# An antibody Fv against a Burkholderiaceae sugar ABC transporter ATPase

A surface rich in serine, threonine and glutamate is comfortable in water, so a binder has to compensate for the solvent it displaces. That was the problem posed by this site on a sugar ABC transporter ATPase from Burkholderiaceae. All structures and binding outcomes here were computed, not measured.

Target sequence: MKKLLLLAPAALALAACGSSGPTRDASQPLVYVTSQRTASYITECLESRLSRVQASSVGGSTELAVGSGSDTAYFVTLTPVSAGAVIKVMRPANAPDDPPEPEMRFDIARCAT

Starting Fv: VH: EVQLQQSGTVLARPGTSVKMSCKASGYTRTISRSHWVKQRPGQGLEWIGSIFPDKGNTNYKQKFKGKAKLTAVTSASTAYMEVNSLTNEDSAVYYCTRKYFDENPMYWGQGTLVTVSA VL: DIQMTQTTSSLSASLGDRVTIGCRASQDINDYLNWYQQKPDGAVRLLIYYASKLYSGVPSRFSGSGSGTHFSLTISNLEQEDIGTYFCHQYISIVTTFGSGTKLEIK

Backbone model:
């Protein structure tokens, strides 16, 4: 397993360019669940509960950048499936803890049900 | 029943701006984002953008970034759209729409006609 | 952005006919598609949501089908009040888009 390596020093200087594979621990999602809610519903729900959400379209998925001020704490990817959406939450390396991880998990769960 | 009342017809000159309004009434639950849709004469419906009133979050179709500005006054249940630097291409009917959080259909306003002519 | 294509821009039919209006998405949108009717006076109403579900108060002669990238709206037993323009609308993305519309006229 490269430190992925390591590359660029490090791994993820490259992944910051938008899609390089990071190290295993940095690439593990915080949340990975399926919801019967649509991506659009989950987006609006999270926008109503969280203070800083920037939504964008990436292919057929919706990506939400969640953060405090200009720093992104979480990326939420909502991928539509036939009975709702798959929710994947990634936490960037060195991300601020705002909102705190327990709050983020609660809001995801609330908007997924 | 949710009702959306939009402001009246605007006759404008090129290079000016127009600000139109959409007042919502009759809702019993939290209403989600206000959306705005453009329709040029004989053309289809084109989504402009949306705003979440309480937070002020906006999303725009790329071509309307910098061209349209969405704002809202929650206490007046009113959303606004300003279109700047008007040209003949901005002559259109502009609709506002809103919905409850579920995936139920949007409620539509009656439209605001904007005509830009020299 | 996801492009929504309605190849037929206008359609003429007779009272009592069955008409079918097509819509194609540039990428997989699952079932996140609505059909709207715009009357000649400009009023817009929802007919079908989630590709195939009939909205409350809409006559059952309207039906929707399809999934993924290909969708259809069918109007059976065409009536005079069905004159108007029909739009498909994807809402899978926060940047939503409409088809160009299909104008329905009665001969």

HC and LC denote the binder's heavy and light chains, each numbered sequentially rather than by an antibody scheme. Each variant was built from and compared with the working design, the best one up to that point.

## The heavy-chain loops

The starting Fv had no reliably modelled pose, so its contacts were unknown, including those of HC Arg33 in CDR-H1. HC R33D likely disfavored complex formation. The charge-reversed variant also lacked a dependable pose, leaving the result unexplained.

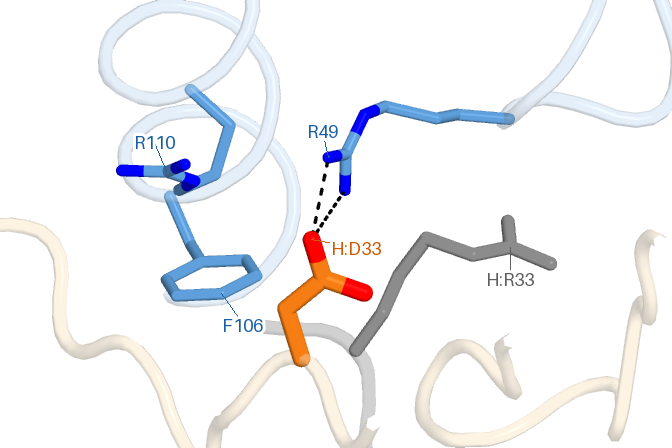
HC R33D near target Arg49, Phe106 and Arg110 (blue), with the old side chain (gray) overlaid on the pose of the new one (orange). In every panel, a dashed line is a polar contact in that particular model; a bond that most other predictions lack is treated as absent in the text.

HC E103T replaced a CDR-H3 glutamate with a smaller, neutral threonine. With it introduced, predicted affinity fell. No trustworthy pose emerged to suggest why.

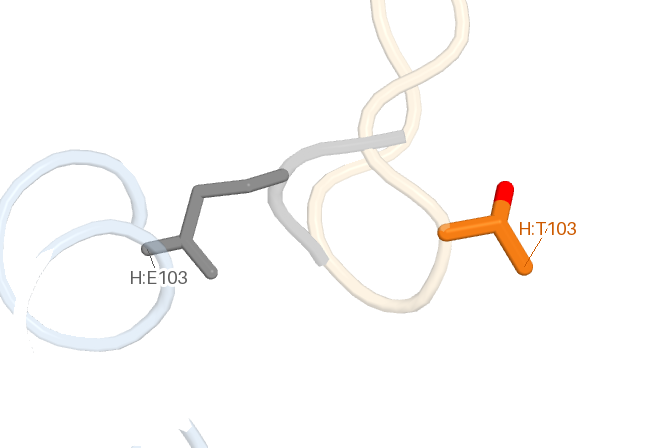
HC E103T, with the old binder overlaid on the new pose and no target residue close enough to draw.

HC E103Y put an aromatic ring at the same position. Carrying it, the modelled complex appeared less stable than that of the working design. Placement remained uncertain, though both replacements had removed a possibly useful negative charge.

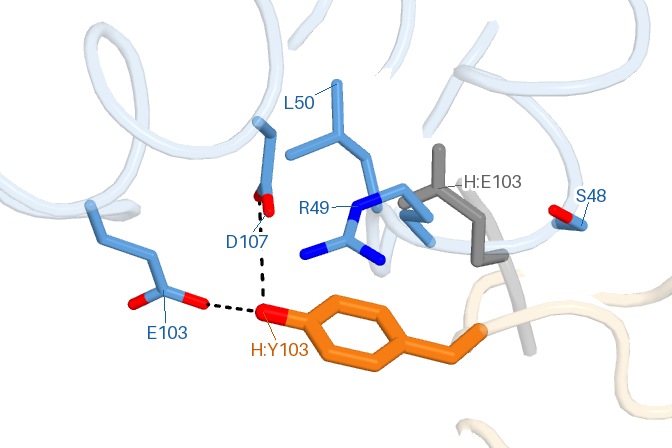
HC E103Y, overlaid in the new pose, with target Ser48, Arg49, Leu50, Glu103 and Asp107.

HC N57R exchanged a CDR-H2 asparagine for a long, positive side chain. The substitution reduced predicted affinity. Again there was no pose to interpret, and the starting Fv remained the working design.

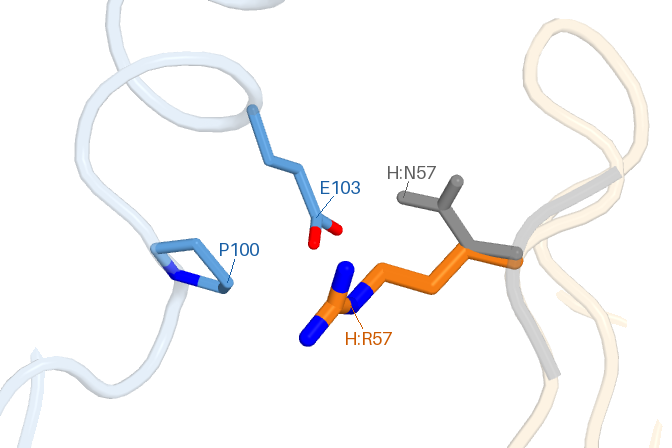
HC N57R, overlaid in the new pose, with target Pro100 and Glu103.

## CDR-L3 and the target's glycine turn

LC S93N placed an amide where a serine, its partners unknown, had been. For this binder, predicted association was favored over the working design, and the mutation was kept.

A credible pose now appeared. LC Asn93 hydrogen-bonded to target Ser57 and Thr62 and to the backbone from Gly59 through Thr62, while resting against Ser61. An amide both donates and accepts hydrogen bonds and reaches farther than a serine hydroxyl, which probably suited this exposed turn.

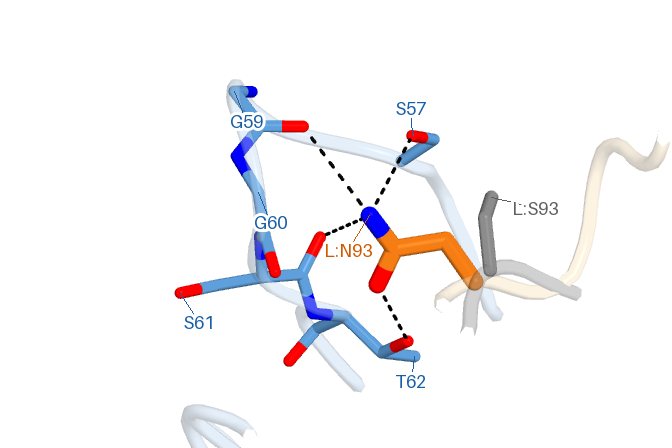
LC S93N with target Ser57, Gly59, Gly60, Ser61 and Thr62.

## CDR-H2 and the end of the target helix

HC N57D altered an asparagine that now grazed target Glu47 and Val53. The mutation likely disfavored complex formation, by a large margin. The pose became uncertain, perhaps through repulsion from target Glu47. Arginine had also fared worse here in the starting Fv, so the preference may have been for a neutral amide over either charge.

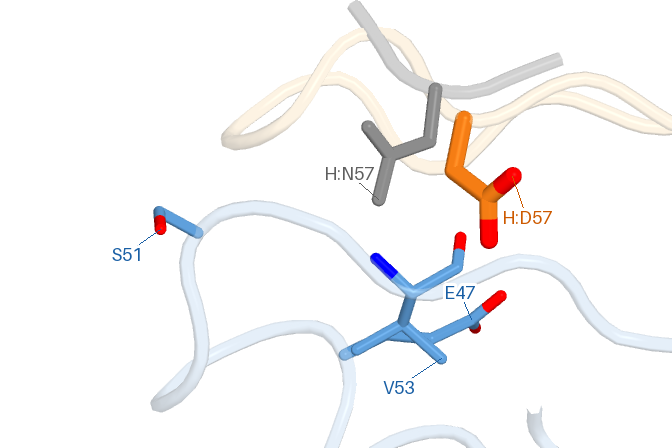
HC N57D, overlaid on the earlier pose, with target Glu47, Ser51 and Val53.

HC K55E reversed the charge of a lysine that hydrogen-bonded to the backbone of target Leu50. With it introduced, computed affinity fell sharply. The binder could no longer be placed reliably. Glutamate cannot donate a hydrogen bond to a backbone carbonyl, and the acidic helix may also have repelled it.

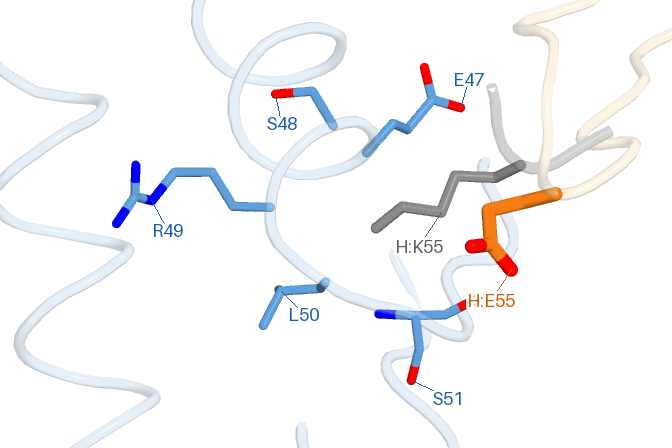
HC K55E, overlaid on the earlier pose, with target Glu47, Ser48, Arg49, Leu50 and Ser51.

## CDR-L1 and the loop after target Pro80

LC N30Y replaced an asparagine that hydrogen-bonded to the backbone of target Pro80. Carrying it, the modelled complex appeared far more stable, and the mutation joined the working design.

LC Tyr30 lay against target Val81 and Ser82. Elsewhere, HC Asn57 gained a hydrogen bond to target Glu47, and LC Ile94 gained contact with target Thr62. Covering the loop with a broad ring was probably worth more than the old hydrogen bond, for which water could compete.

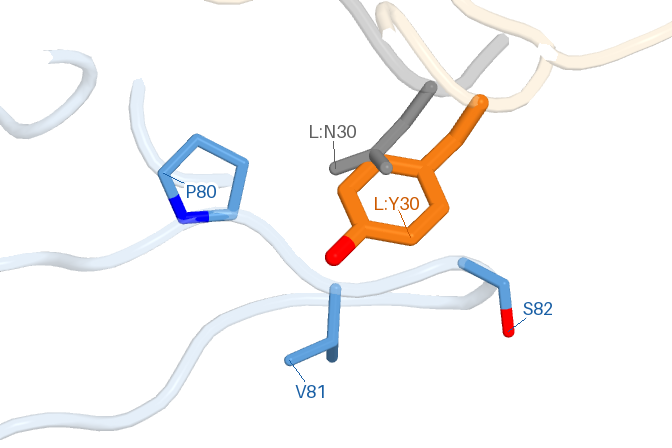
LC N30Y with target Pro80, Val81 and Ser82.

LC D31E lengthened an aspartate that had no persistent target contact. The substitution was about neutral for predicted affinity and was not kept. LC Glu31 hydrogen-bonded to target Ser82, but HC Asn57 lost its bond to the backbone of target Val53, possibly cancelling the gain.

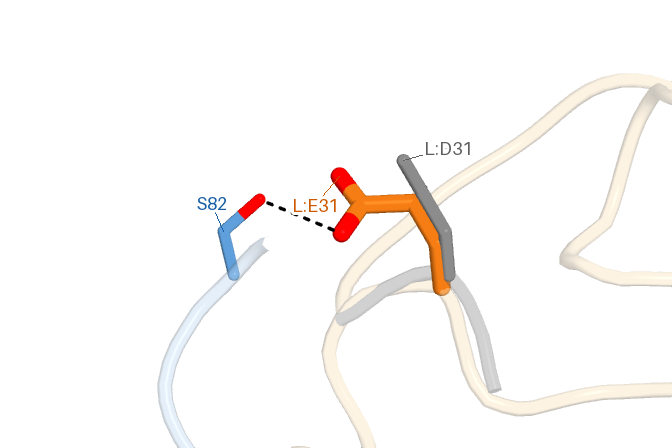
LC D31E with target Ser82.

LC Y30G removed the ring lying on target Val81 and Ser82. Predicted association was strongly disfavored relative to the working design. Glycine made no lasting contact, LC Tyr32 lost its hydrogen bond to the target Val81 backbone, and LC Asn93 came away from target Ser61. The ring thus seemed to support neighboring contacts as well as its own.

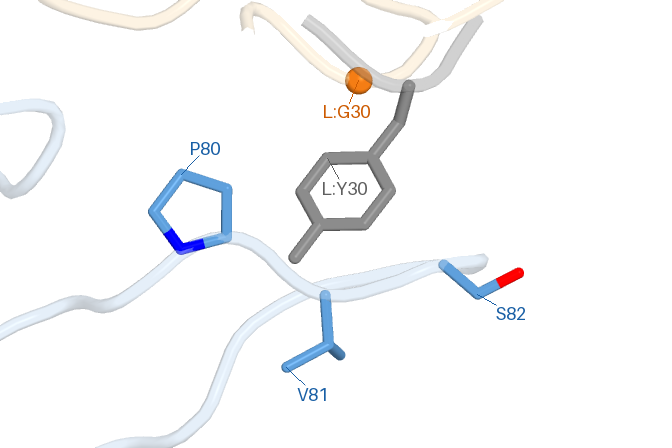
LC Y30G with target Pro80, Val81 and Ser82.

## CDR-L3 and the target strands

LC Y91S trimmed a tyrosine that did not consistently touch the target. It likely left complex formation unaffected, and tyrosine was retained. The serine found no partner either, while LC Asn93 lost its contacts with target Gly60, Ser61 and Thr62. The contacts did not explain why those losses were tolerated.

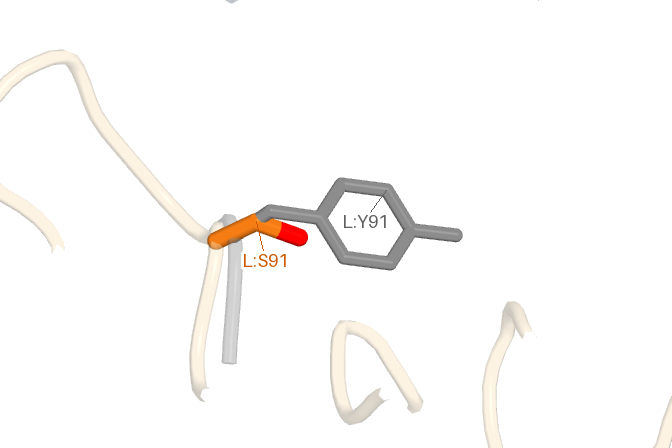
LC Y91S, with no target residue close enough to draw.

LC N93Q extended the asparagine that hydrogen-bonded to target Thr62 and the Gly60 backbone and sat against Ser61 and Pro80. With it introduced, predicted affinity fell steeply. Glutamine instead touched target Ser57 and bonded to the Gly59 backbone, while LC Tyr32 picked up target Pro80. Reach probably mattered, with serine too short and glutamine too long to seat the loop as asparagine did.

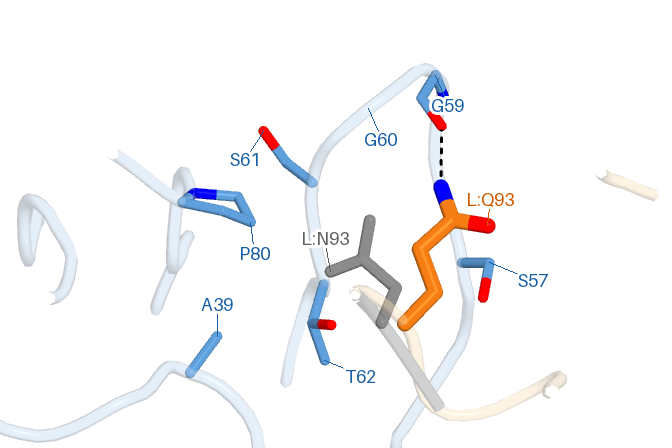
LC N93Q with target Ala39, Ser57, Gly59 through Thr62, and Pro80.

LC I94T put a smaller, polar residue in place of the isoleucine nestled against target Ala55, Ser56 and Thr62. Carrying it, the modelled complex appeared much less stable than that of the working design. Threonine touched target Thr43 instead, and HC Lys99 lost a salt bridge to target Glu44. Giving up apolar bulk on the strands may have shifted the wider interface.

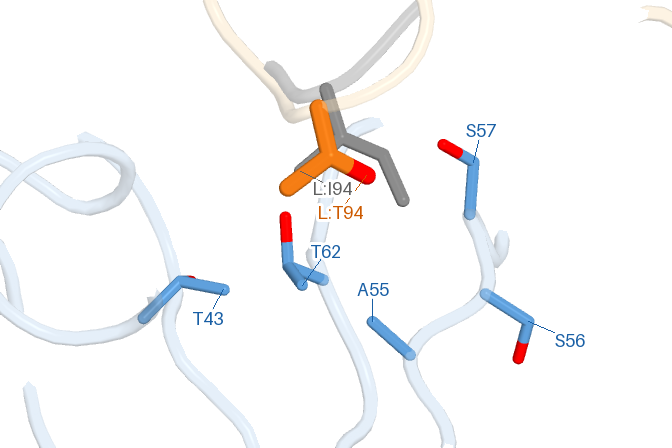
LC I94T with target Thr43, Ala55, Ser56, Ser57 and Thr62.

LC I94G removed that same strand-facing side chain altogether. The substitution greatly reduced predicted affinity. No reliable pose remained, which, together with the threonine result, suggested that the isoleucine served as a hydrophobic anchor.

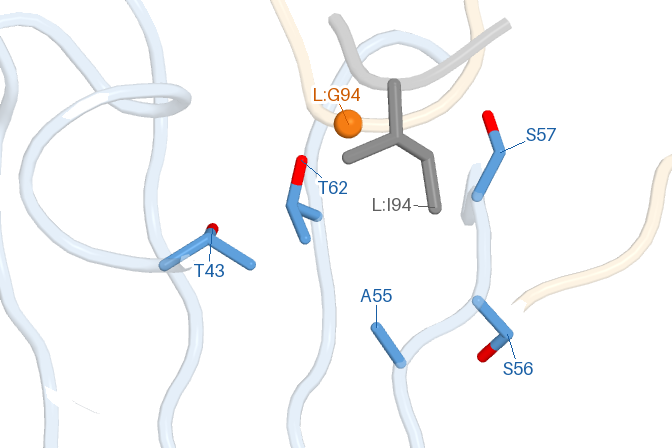
LC I94G, overlaid on the earlier pose, with target Thr43, Ala55, Ser56, Ser57 and Thr62.

## CDR-H2 and the face of the helix

HC F52L substituted leucine for a phenylalanine resting on target Glu47 and Ser48. Predicted association was favored over the working design, and the mutation was carried forward.

Leucine kept the same partners. Meanwhile, HC Asn57 settled against target Glu47, and the backbones of HC Arg33 and LC Asn93 gained hydrogen bonds to target Glu44 and Ser40, respectively. The smaller side chain may have let the Fv sit closer along the helix.

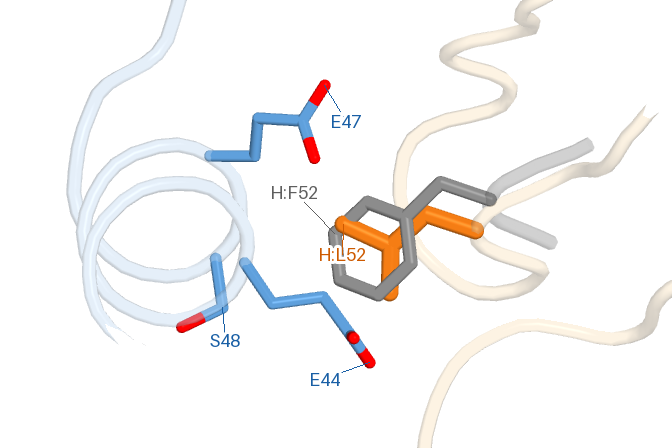
HC F52L with target Glu44, Glu47 and Ser48.

HC D54H replaced an aspartate with no regular partner on the target. It likely left complex formation unaffected and was not adopted. Histidine only brushed target Ser48, probably too lightly to matter.

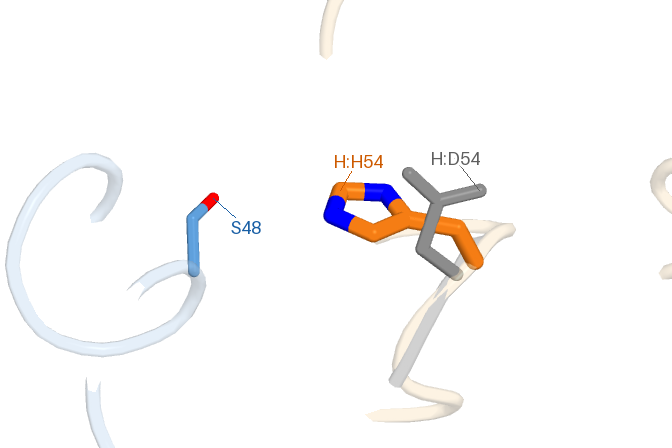
HC D54H with target Ser48.

## CDR-L3 at target Pro80

LC I92V shortened an isoleucine that leaned on target Pro80. With it introduced, computed affinity fell, so isoleucine stayed. Valine still reached the proline but presumably covered less of its apolar ring.

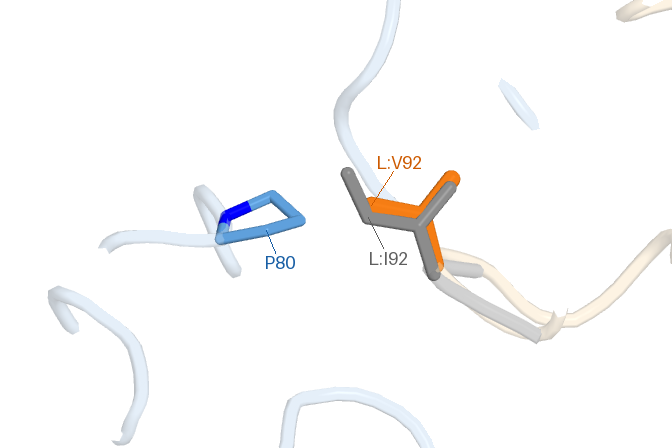
LC I92V with target Pro80.

## The whole interface

The best design combined LC S93N, LC N30Y and HC F52L. It was predicted to bind far better than the starting Fv, although its interface was modelled with only moderate confidence.

Final Fv: VH: EVQLQQSGTVLARPGTSVKMSCKASGYTRTISRSHWVKQRPGQGLEWIGSILPDKGNTNYKQKFKGKAKLTAVTSASTAYMEVNSLTNEDSAVYYCTRKYFDENPMYWGQGTLVTVSA VL: DIQMTQTTSSLSASLGDRVTIGCRASQDIYDYLNWYQQKPDGAVRLLIYYASKLYSGVPSRFSGSGSGTHFSLTISNLEQEDIGTYFCHQYINIVTTFGSGTKLEIK

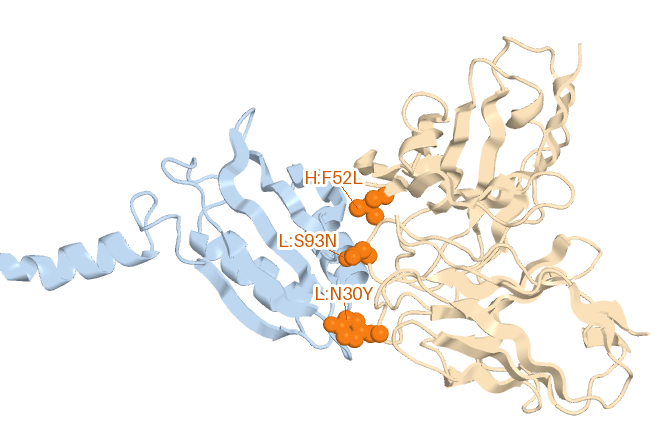
The final complex, with the target pale blue, the binder pale orange and the mutated side chains as orange spheres.

On the light chain, the predictions favored an aromatic ring at position 30 over target Val81 and Ser82, and an amide of asparagine's length at 93 beside the glycine turn. They preferred isoleucine's apolar bulk at LC 92, against target Pro80, and at LC 94, against the strands.

On the heavy chain, they favored leucine over phenylalanine at 52, a positive hydrogen-bond donor at 55 and a neutral amide at 57, all near the acidic helix. The final model also had HC Arg33 salt-bridged to target Glu47, HC Phe101 against target Tyr41 and Glu44, and LC Tyr32 bonded to the target backbone at Val81 and Gly84, though HC 101 and LC 32 were never varied.

The predictions argued against acidic residues at HC 33, 55 or 57, arginine at HC 57, threonine or tyrosine at HC 103, a longer amide at LC 93, and smaller side chains at LC 30, 92 or 94.